The surface covered by this nanobody lies on a cysteine-rich CPCC domain-containing protein from Flavobacteriales. It takes in strands bearing hydrophobic and acidic side chains, neighbouring loops and a polar stretch of helix.

The target sequence is: MDKNNHTSTSQCICCGYFSLEQKGAAEICTVCFWEDDGETDLDVISNPNVMTLREGRDNFLKFGAHDKQYIKDVVKNPETIFKKGNLPTY

The starting nanobody is: QLQLVESGGGLVQPGGSLRLSCEASGFTFGFLREAWYRQAPGKQRELVAFISKYGMTNYADSVKGRFTISRDNAKNTVYLQMNSLRPEDTAIYYCAKKLRLSPNSISTYWGKGTPVTVSS

The two are predicted to dock like this:
Amino acid sequence: MDKNNHTSTSQCICCGYFSLEQKGAAEICTVCFWEDDGETDLDVISNPNVMTLREGRDNFLKFGAHDKQYIKDVVKNPETIFKKGNLPTY
Amino acid sequence: QLQLVESGGGLVQPGGSLRLSCEASGFTFGFLREAWYRQAPGKQRELVAFISKYGMTNYADSVKGRFTISRDNAKNTVYLQMNSLRPEDTAIYYCAKKLRLSPNSISTYWGKGTPVTVSS
């Protein structure tokens, strides 16, 4: 919320774009299609994403989505829509 | 006005079976993902199973081999067949469906939940 009239955004931990409206709400990032399940460990399998966060990050770098099945579903040119930050290390 | 209505919950003995249904009412196009979550008292809601628009399914380890997710697009309904039920499956089961509203927006719609109790 914009201060009261804007949607606050949260960072997707898979791709780094600030594309999530609410952290921890099982939201799917439109940039990489990672579902935010609250898991921050790089090497634990994320059940909704069917892979580890490390795998999802690597996949995003390789072909633009956390999983190949979603390449056609992700937003094109996300840098024109969302701010990107450094990926956090937990 | 999209509403999700779960049914099929109830009381069942260990080893028994239930089939949960979740029907979407209102005008809808294909969902990106349809899922069942559950929440036991005092615990976090957890994913039980999902089926994607491309037919990919996944299950929580605790239910693999016992539960099956399926859908019937003609009825706009997703199902969870629960076999070999155990007391630890006791929870409120929630249907969740994800729909793309715009190129930049995906919403999750939740049902009200249907309680399942597995007890002697």
């Amino acid at each position: 919320m914009d201060k009261n009239n804007h949607t606050s955004t949260s960072q997707c931990i898979c791709c780094g774009y600030f594309s999530l409206e609410q952290k921890g709400a099982a939201e799917i990032c439109t940039v990489c299609f990672w579902e935010d399940d609250g898991e921050t460990d790089l090497d634990v399998i994320s059940n909704p994403n069917v892979m580890t966060l490390r795998e999802g990050r690597d996949n995003f770098l390789k072909f633009g989505a956390h999983d190949k099945q979603y390449i056609k579903d992700v937003v094109k040119n996300p840098e024109t829509i969302f701010k990107k930050g450094n990926l956090p290390t937990y | 006005q999209l509403q999700l209505v779960e049914s099929g919950g109830g009381l069942v003995q260990p080893g028994g079976s239930l089939r949960l249904s979740c029907e979407a009412s209102g005008f809808t196009f294909g969902f990106l993902r349809e899922a069942w979550y559950r929440q036991a008292p005092g615990k976090q809601r957890e994913l039980v199973a999902f089926i994607s628009k491309y037919g990919m399914t996944n299950y929580a380890d605790s239910v693999k081999g016992r539960f099956t997710i399926s859908r019937d697009n003609a009825k706009n309904t997703v199902y969870l067949q629960m076999n070999s039920l155990r007391p630890e499956d006791t929870a409120i089961y929630y249907c969740a469906k994800k729909l793309r509203l715009s190129p930049n927006s995906i919403s999750t719609y939740w049902g009200k939940g249907t309680p399942v109790t597995v007890s002697s």

Numbering runs sequentially along each chain and follows no antibody scheme. All structures and outcomes here are computed, not measured, and real binding may differ. Each mutant is compared with the baseline, the best design up to that point.

Is p.Lys53Arg expected to increase the binder's affinity for the target?

No, a decrease is expected, so lysine stays. In CDR2, Lys53 forms a salt bridge with target Asp73. Arginine keeps the positive charge, but the mutant cannot be placed reliably on the target, leaving the cause uncertain.

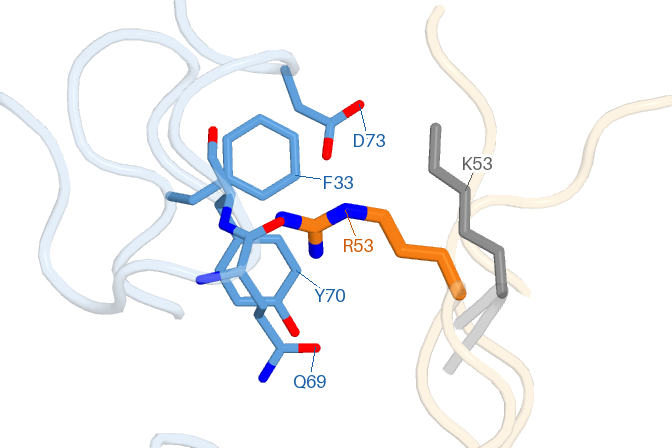
The p.Lys53Arg mutant is laid onto the baseline pose, with the old side chain gray, the new one orange and target Phe33, Gln69, Tyr70 and Asp73 blue. Here and below, any dashes link polar atoms that lie close in one sampled model; some don't hold up in repeat predictions, and the text doesn't count them.

If the p.Ile106Leu mutant were made, would it lose grip on the target?

No, its predicted grip stays about the same, and the baseline stands. Either side chain at this CDR3 position rests against target Ile28, Thr30 and Phe33, suggesting that this largely hydrophobic patch accepts both shapes.

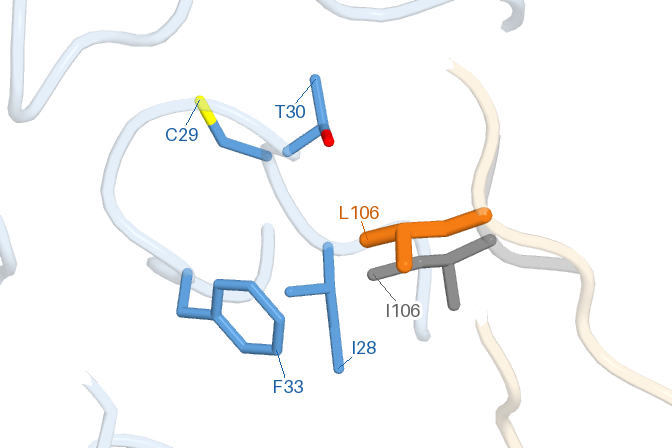
The p.Ile106Leu change is shown beside target Ile28, Thr30 and Phe33.

Is p.Asn104Glu likely to gain or lose affinity?

A gain is predicted, and this mutant becomes the baseline. Like asparagine, glutamate in this part of CDR3 lies against target Ile81, and its backbone adds a hydrogen bond to target Thr30. The benefit may therefore come from how the loop sits, since the new charge forms no salt bridge.

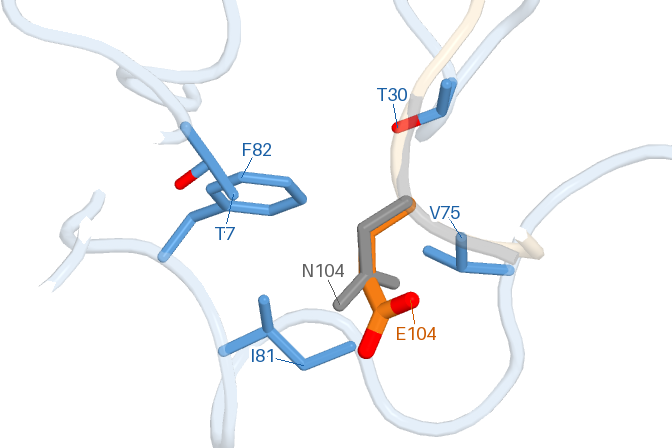
Target Thr30, Val75, Ile81 and Phe82 appear with p.Asn104Glu.

What effect does p.Pro103Ser have on binding?

The modelled effect is unfavourable, and proline is kept. Both residues only graze target Thr30 and Val75. Elsewhere, binder Ser52 and Tyr54 gain contacts, while binder Arg33 loses a hydrogen bond to target Tyr70 and binder Arg100 comes away from target Phe33. A shift in CDR3 is possible, but the direct contacts do not explain the result.

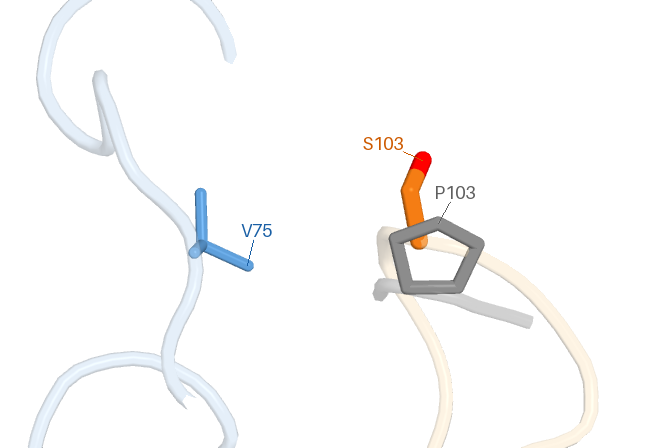
The p.Pro103Ser change is drawn with target Val75.

Is p.Arg33Lys expected to raise affinity?

Yes, an increase is expected, and the change is carried forward. In CDR1, lysine preserves arginine's salt bridge with target Glu35 and its hydrogen bond to the backbone of target Pro48. It gives up the bond to target Tyr70 and settles against target Ile28, while binder Tyr54 gains packing against target Gln69 and Asp73. A smaller charged tip may fit this space more easily.

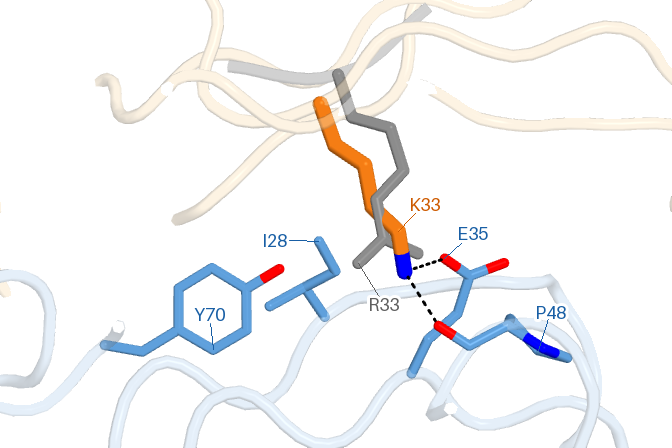
The p.Arg33Lys change is seen among target Ile28, Glu35, Pro48 and Tyr70.

Would a binder carrying p.Tyr54Thr lose its grip?

No, the computed grip is much the same, and the baseline keeps tyrosine. This CDR2 ring lies against target Gln69, Tyr70 and Asp73 and hydrogen-bonds to the last, whereas threonine makes no lasting contact. Binder Tyr37 and Trp110 now meet target Ala26, which might compensate, though other contacts are lost too.

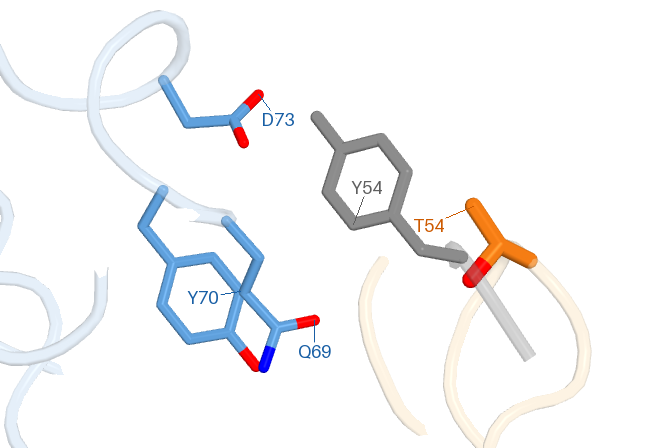
Target Gln69, Tyr70 and Asp73 are drawn with p.Tyr54Thr.

Is affinity likely to rise or fall with p.Ser52Asn?

It is predicted to rise, and the change joins the baseline. Serine in CDR2 scarcely reaches target Gln69 and Tyr70, while asparagine hydrogen-bonds to both. Its longer side chain, whose amide can donate and accept hydrogen bonds, plausibly bridges the gap to this helix and outweighs a few contacts lost elsewhere.

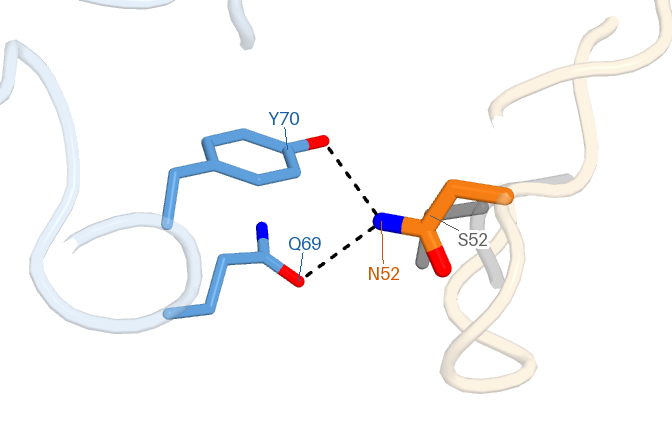
The p.Ser52Asn change appears beside target Gln69 and Tyr70.

How does p.Ser105Tyr affect binding?

The predicted effect is neutral, so serine remains. Serine only brushes target Thr30, whereas tyrosine reaches from CDR3 to lie against target Glu21 and hydrogen-bond with it. That bond may do little more than replace one with water.

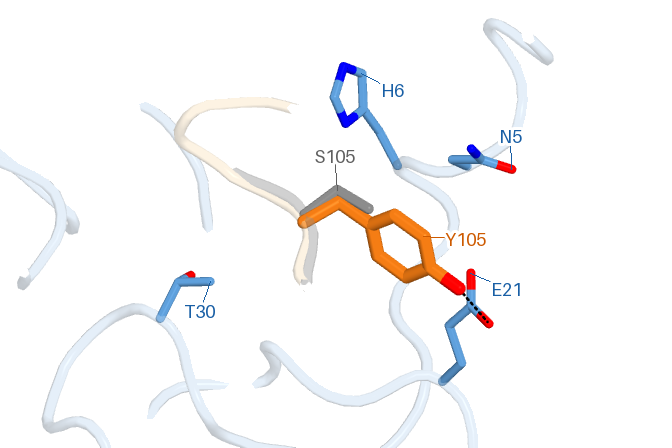
The p.Ser105Tyr change is shown with target Asn5, His6, Glu21 and Thr30.

Should p.Ser107Lys be expected to increase affinity?

No, little difference is expected, and the baseline stands. Neither residue at this CDR3 position keeps in contact with the target. A salt bridge appears between binder Lys98 and target Glu35, without evident benefit.

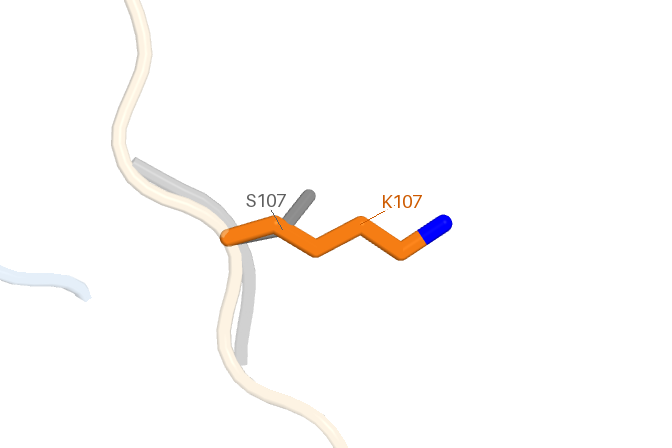
The p.Ser107Lys change is shown with no target residue near enough to draw.

If p.Tyr54Val were introduced, would the binder's grip loosen?

Yes, it is predicted to loosen, and tyrosine stays. Valine loses the ring's packing against target Gln69 and Tyr70, along with the hydrogen bond to target Asp73. That loss may contribute, but it cannot be the whole explanation, because the similarly sized threonine is tolerated on an earlier baseline.

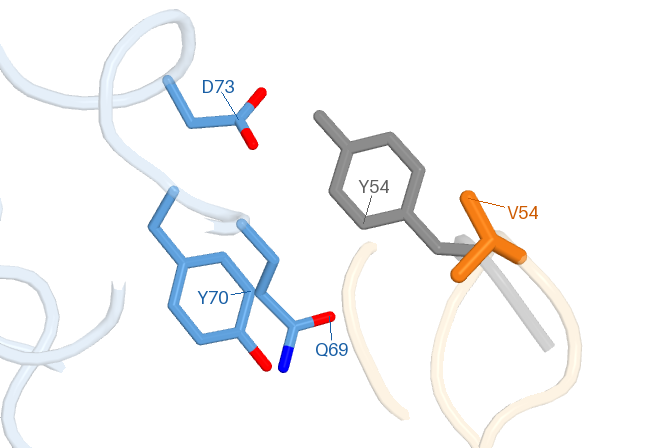
The p.Tyr54Val change is drawn beside target Gln69, Tyr70 and Asp73.

Does the p.Pro103Asn mutant stand to gain or lose affinity?

Probably neither: modelled affinity holds, and proline is retained. Where proline skims target Thr30 and Val75, asparagine makes a backbone hydrogen bond to that threonine, and binder Lys33, Lys98 and Arg100 gain contacts. Proline's rigid ring thus seems dispensable here, so lost rigidity alone is unlikely to explain the serine result.

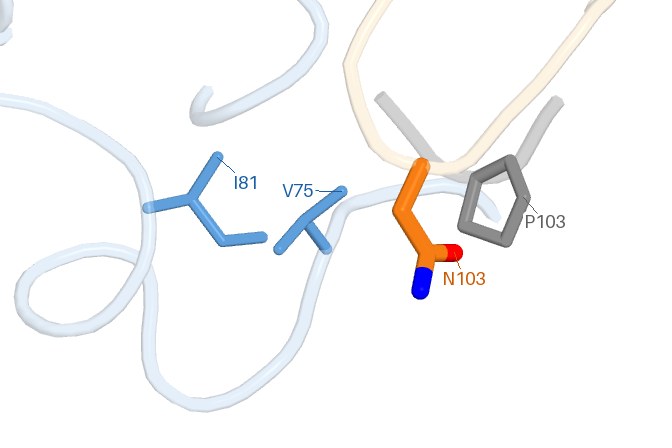
Target Val75 and Ile81 accompany p.Pro103Asn.

What does p.Lys98Phe do to binding?

Computed binding is essentially unaltered, and lysine is kept. In CDR3, lysine hydrogen-bonds to the backbone of target Ala26 and leans on target Ile28. Phenylalanine cannot make that bond but lies against target Ile28 and Glu35, so broader packing may make up the difference.

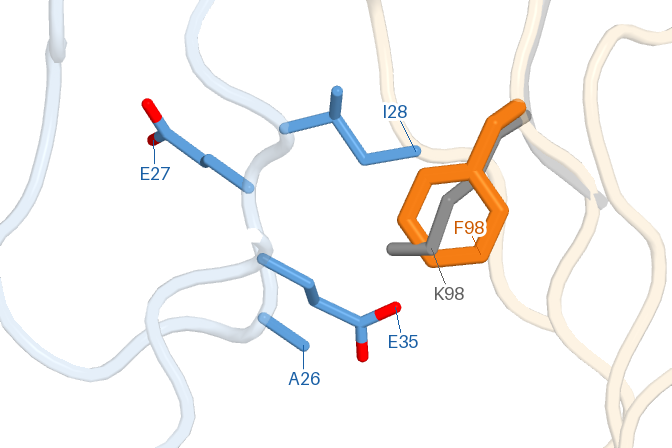
The p.Lys98Phe change appears with target Ala26, Glu27, Ile28 and Glu35.

Is higher affinity expected from p.Glu104Asp?

No, it is expected to stay about level, and glutamate remains. The shorter aspartate keeps the contact with target Ile81 and adds one with target Phe82. Either acidic side chain seems to suit this position.

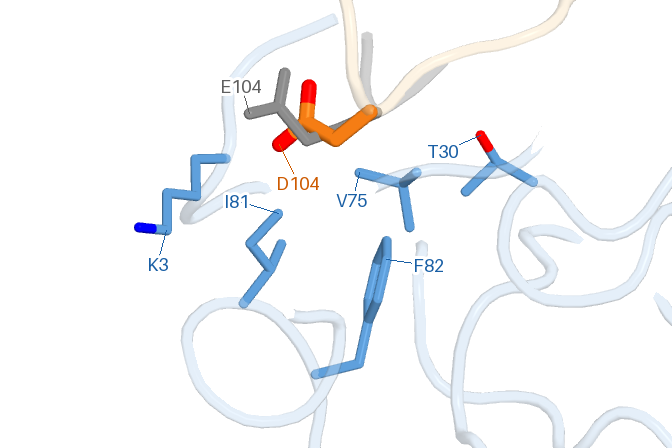
The p.Glu104Asp change is seen with target Thr30, Val75, Ile81 and Phe82.

Would the p.Ser105His mutant hold the target less tightly?

No, its modelled hold is about the same, and the baseline stands. Serine grazes target Thr30, and histidine adds only a glancing touch on target Glu21. Together with the tyrosine mutant, this suggests that the position contributes little.

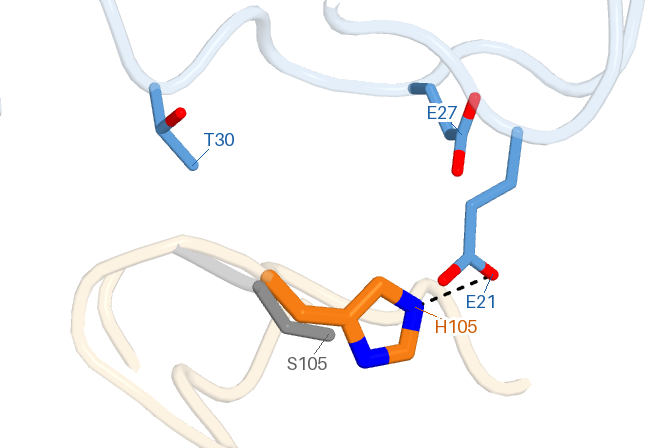
Target Glu21, Glu27 and Thr30 are shown with p.Ser105His.

Is a gain or a loss of affinity more likely with p.Tyr54Ser?

A loss is predicted, so tyrosine is retained. Serine only just reaches target Gln69 and lacks the ring's contacts with target Tyr70 and Asp73. Binder Asn52 also loses its hydrogen bond to target Tyr70, and binder Lys53 its salt bridge with target Asp73. The ring may help seat CDR2 on this baseline, though the contacts do not settle why threonine is tolerated earlier.

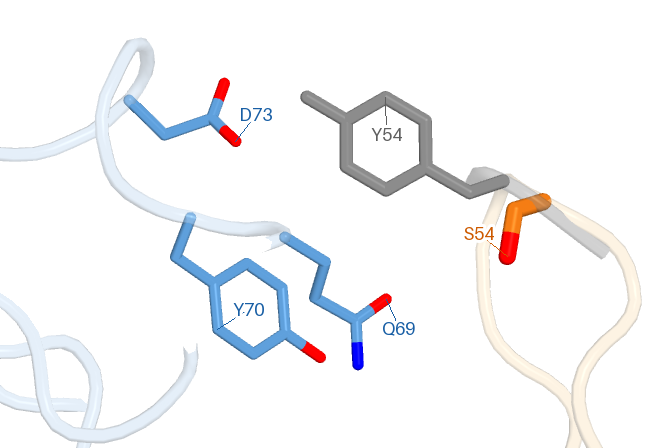
The p.Tyr54Ser change appears beside target Gln69, Tyr70 and Asp73.

How is the effect of p.Lys98Val best described?

It is unfavourable: predicted binding suffers, and lysine stays. Valine still meets target Ile28 but loses the hydrogen bond to the backbone of target Ala26. Phenylalanine gives up that bond without penalty, so valine may simply be too short to offer extra packing in return.

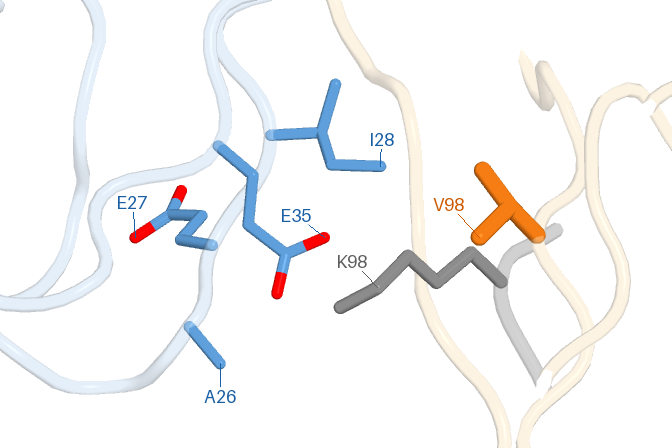
The p.Lys98Val change is drawn with target Ala26, Glu27, Ile28 and Glu35.

Which design comes out best overall?

It is the one combining p.Arg33Lys, p.Ser52Asn and p.Asn104Glu. It is predicted to bind far better than the starting nanobody, and its interface is modelled with confidence.

Its sequence is: QLQLVESGGGLVQPGGSLRLSCEASGFTFGFLKEAWYRQAPGKQRELVAFINKYGMTNYADSVKGRFTISRDNAKNTVYLQMNSLRPEDTAIYYCAKKLRLSPESISTYWGKGTPVTVSS

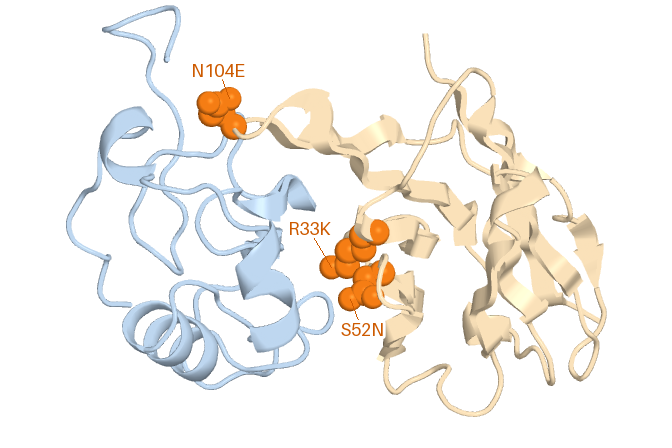
The whole final complex shows the target in pale blue and the binder in pale orange, with the side chains that differ from the start as orange spheres.

What does this target want from a binder?

Over the target's strands, the predictions favour lysine over arginine at binder position 33, paired with target Glu35. They accept isoleucine or leucine at binder position 106, against target Ile28, Thr30 and Phe33, and a long or bulky side chain, lysine or phenylalanine, at binder position 98.

Along the helix carrying target Gln69, Tyr70 and Asp73, they favour binder Asn52 for hydrogen bonds, Lys53 for a salt bridge and Tyr54 for packing and a further hydrogen bond. Beside target Ile81, they prefer an acidic residue at binder position 104. Binder Leu32, Leu47 and Phe50 add hydrophobic contacts, and binder Tyr37, Asn58 and Arg100 add hydrogen bonds, though alternatives there are untested.

The predictions argue against giving the binder arginine at 53, valine or serine at 54, valine at 98 or serine at 103, and they show no reward for the larger side chains tried at 105 and 107.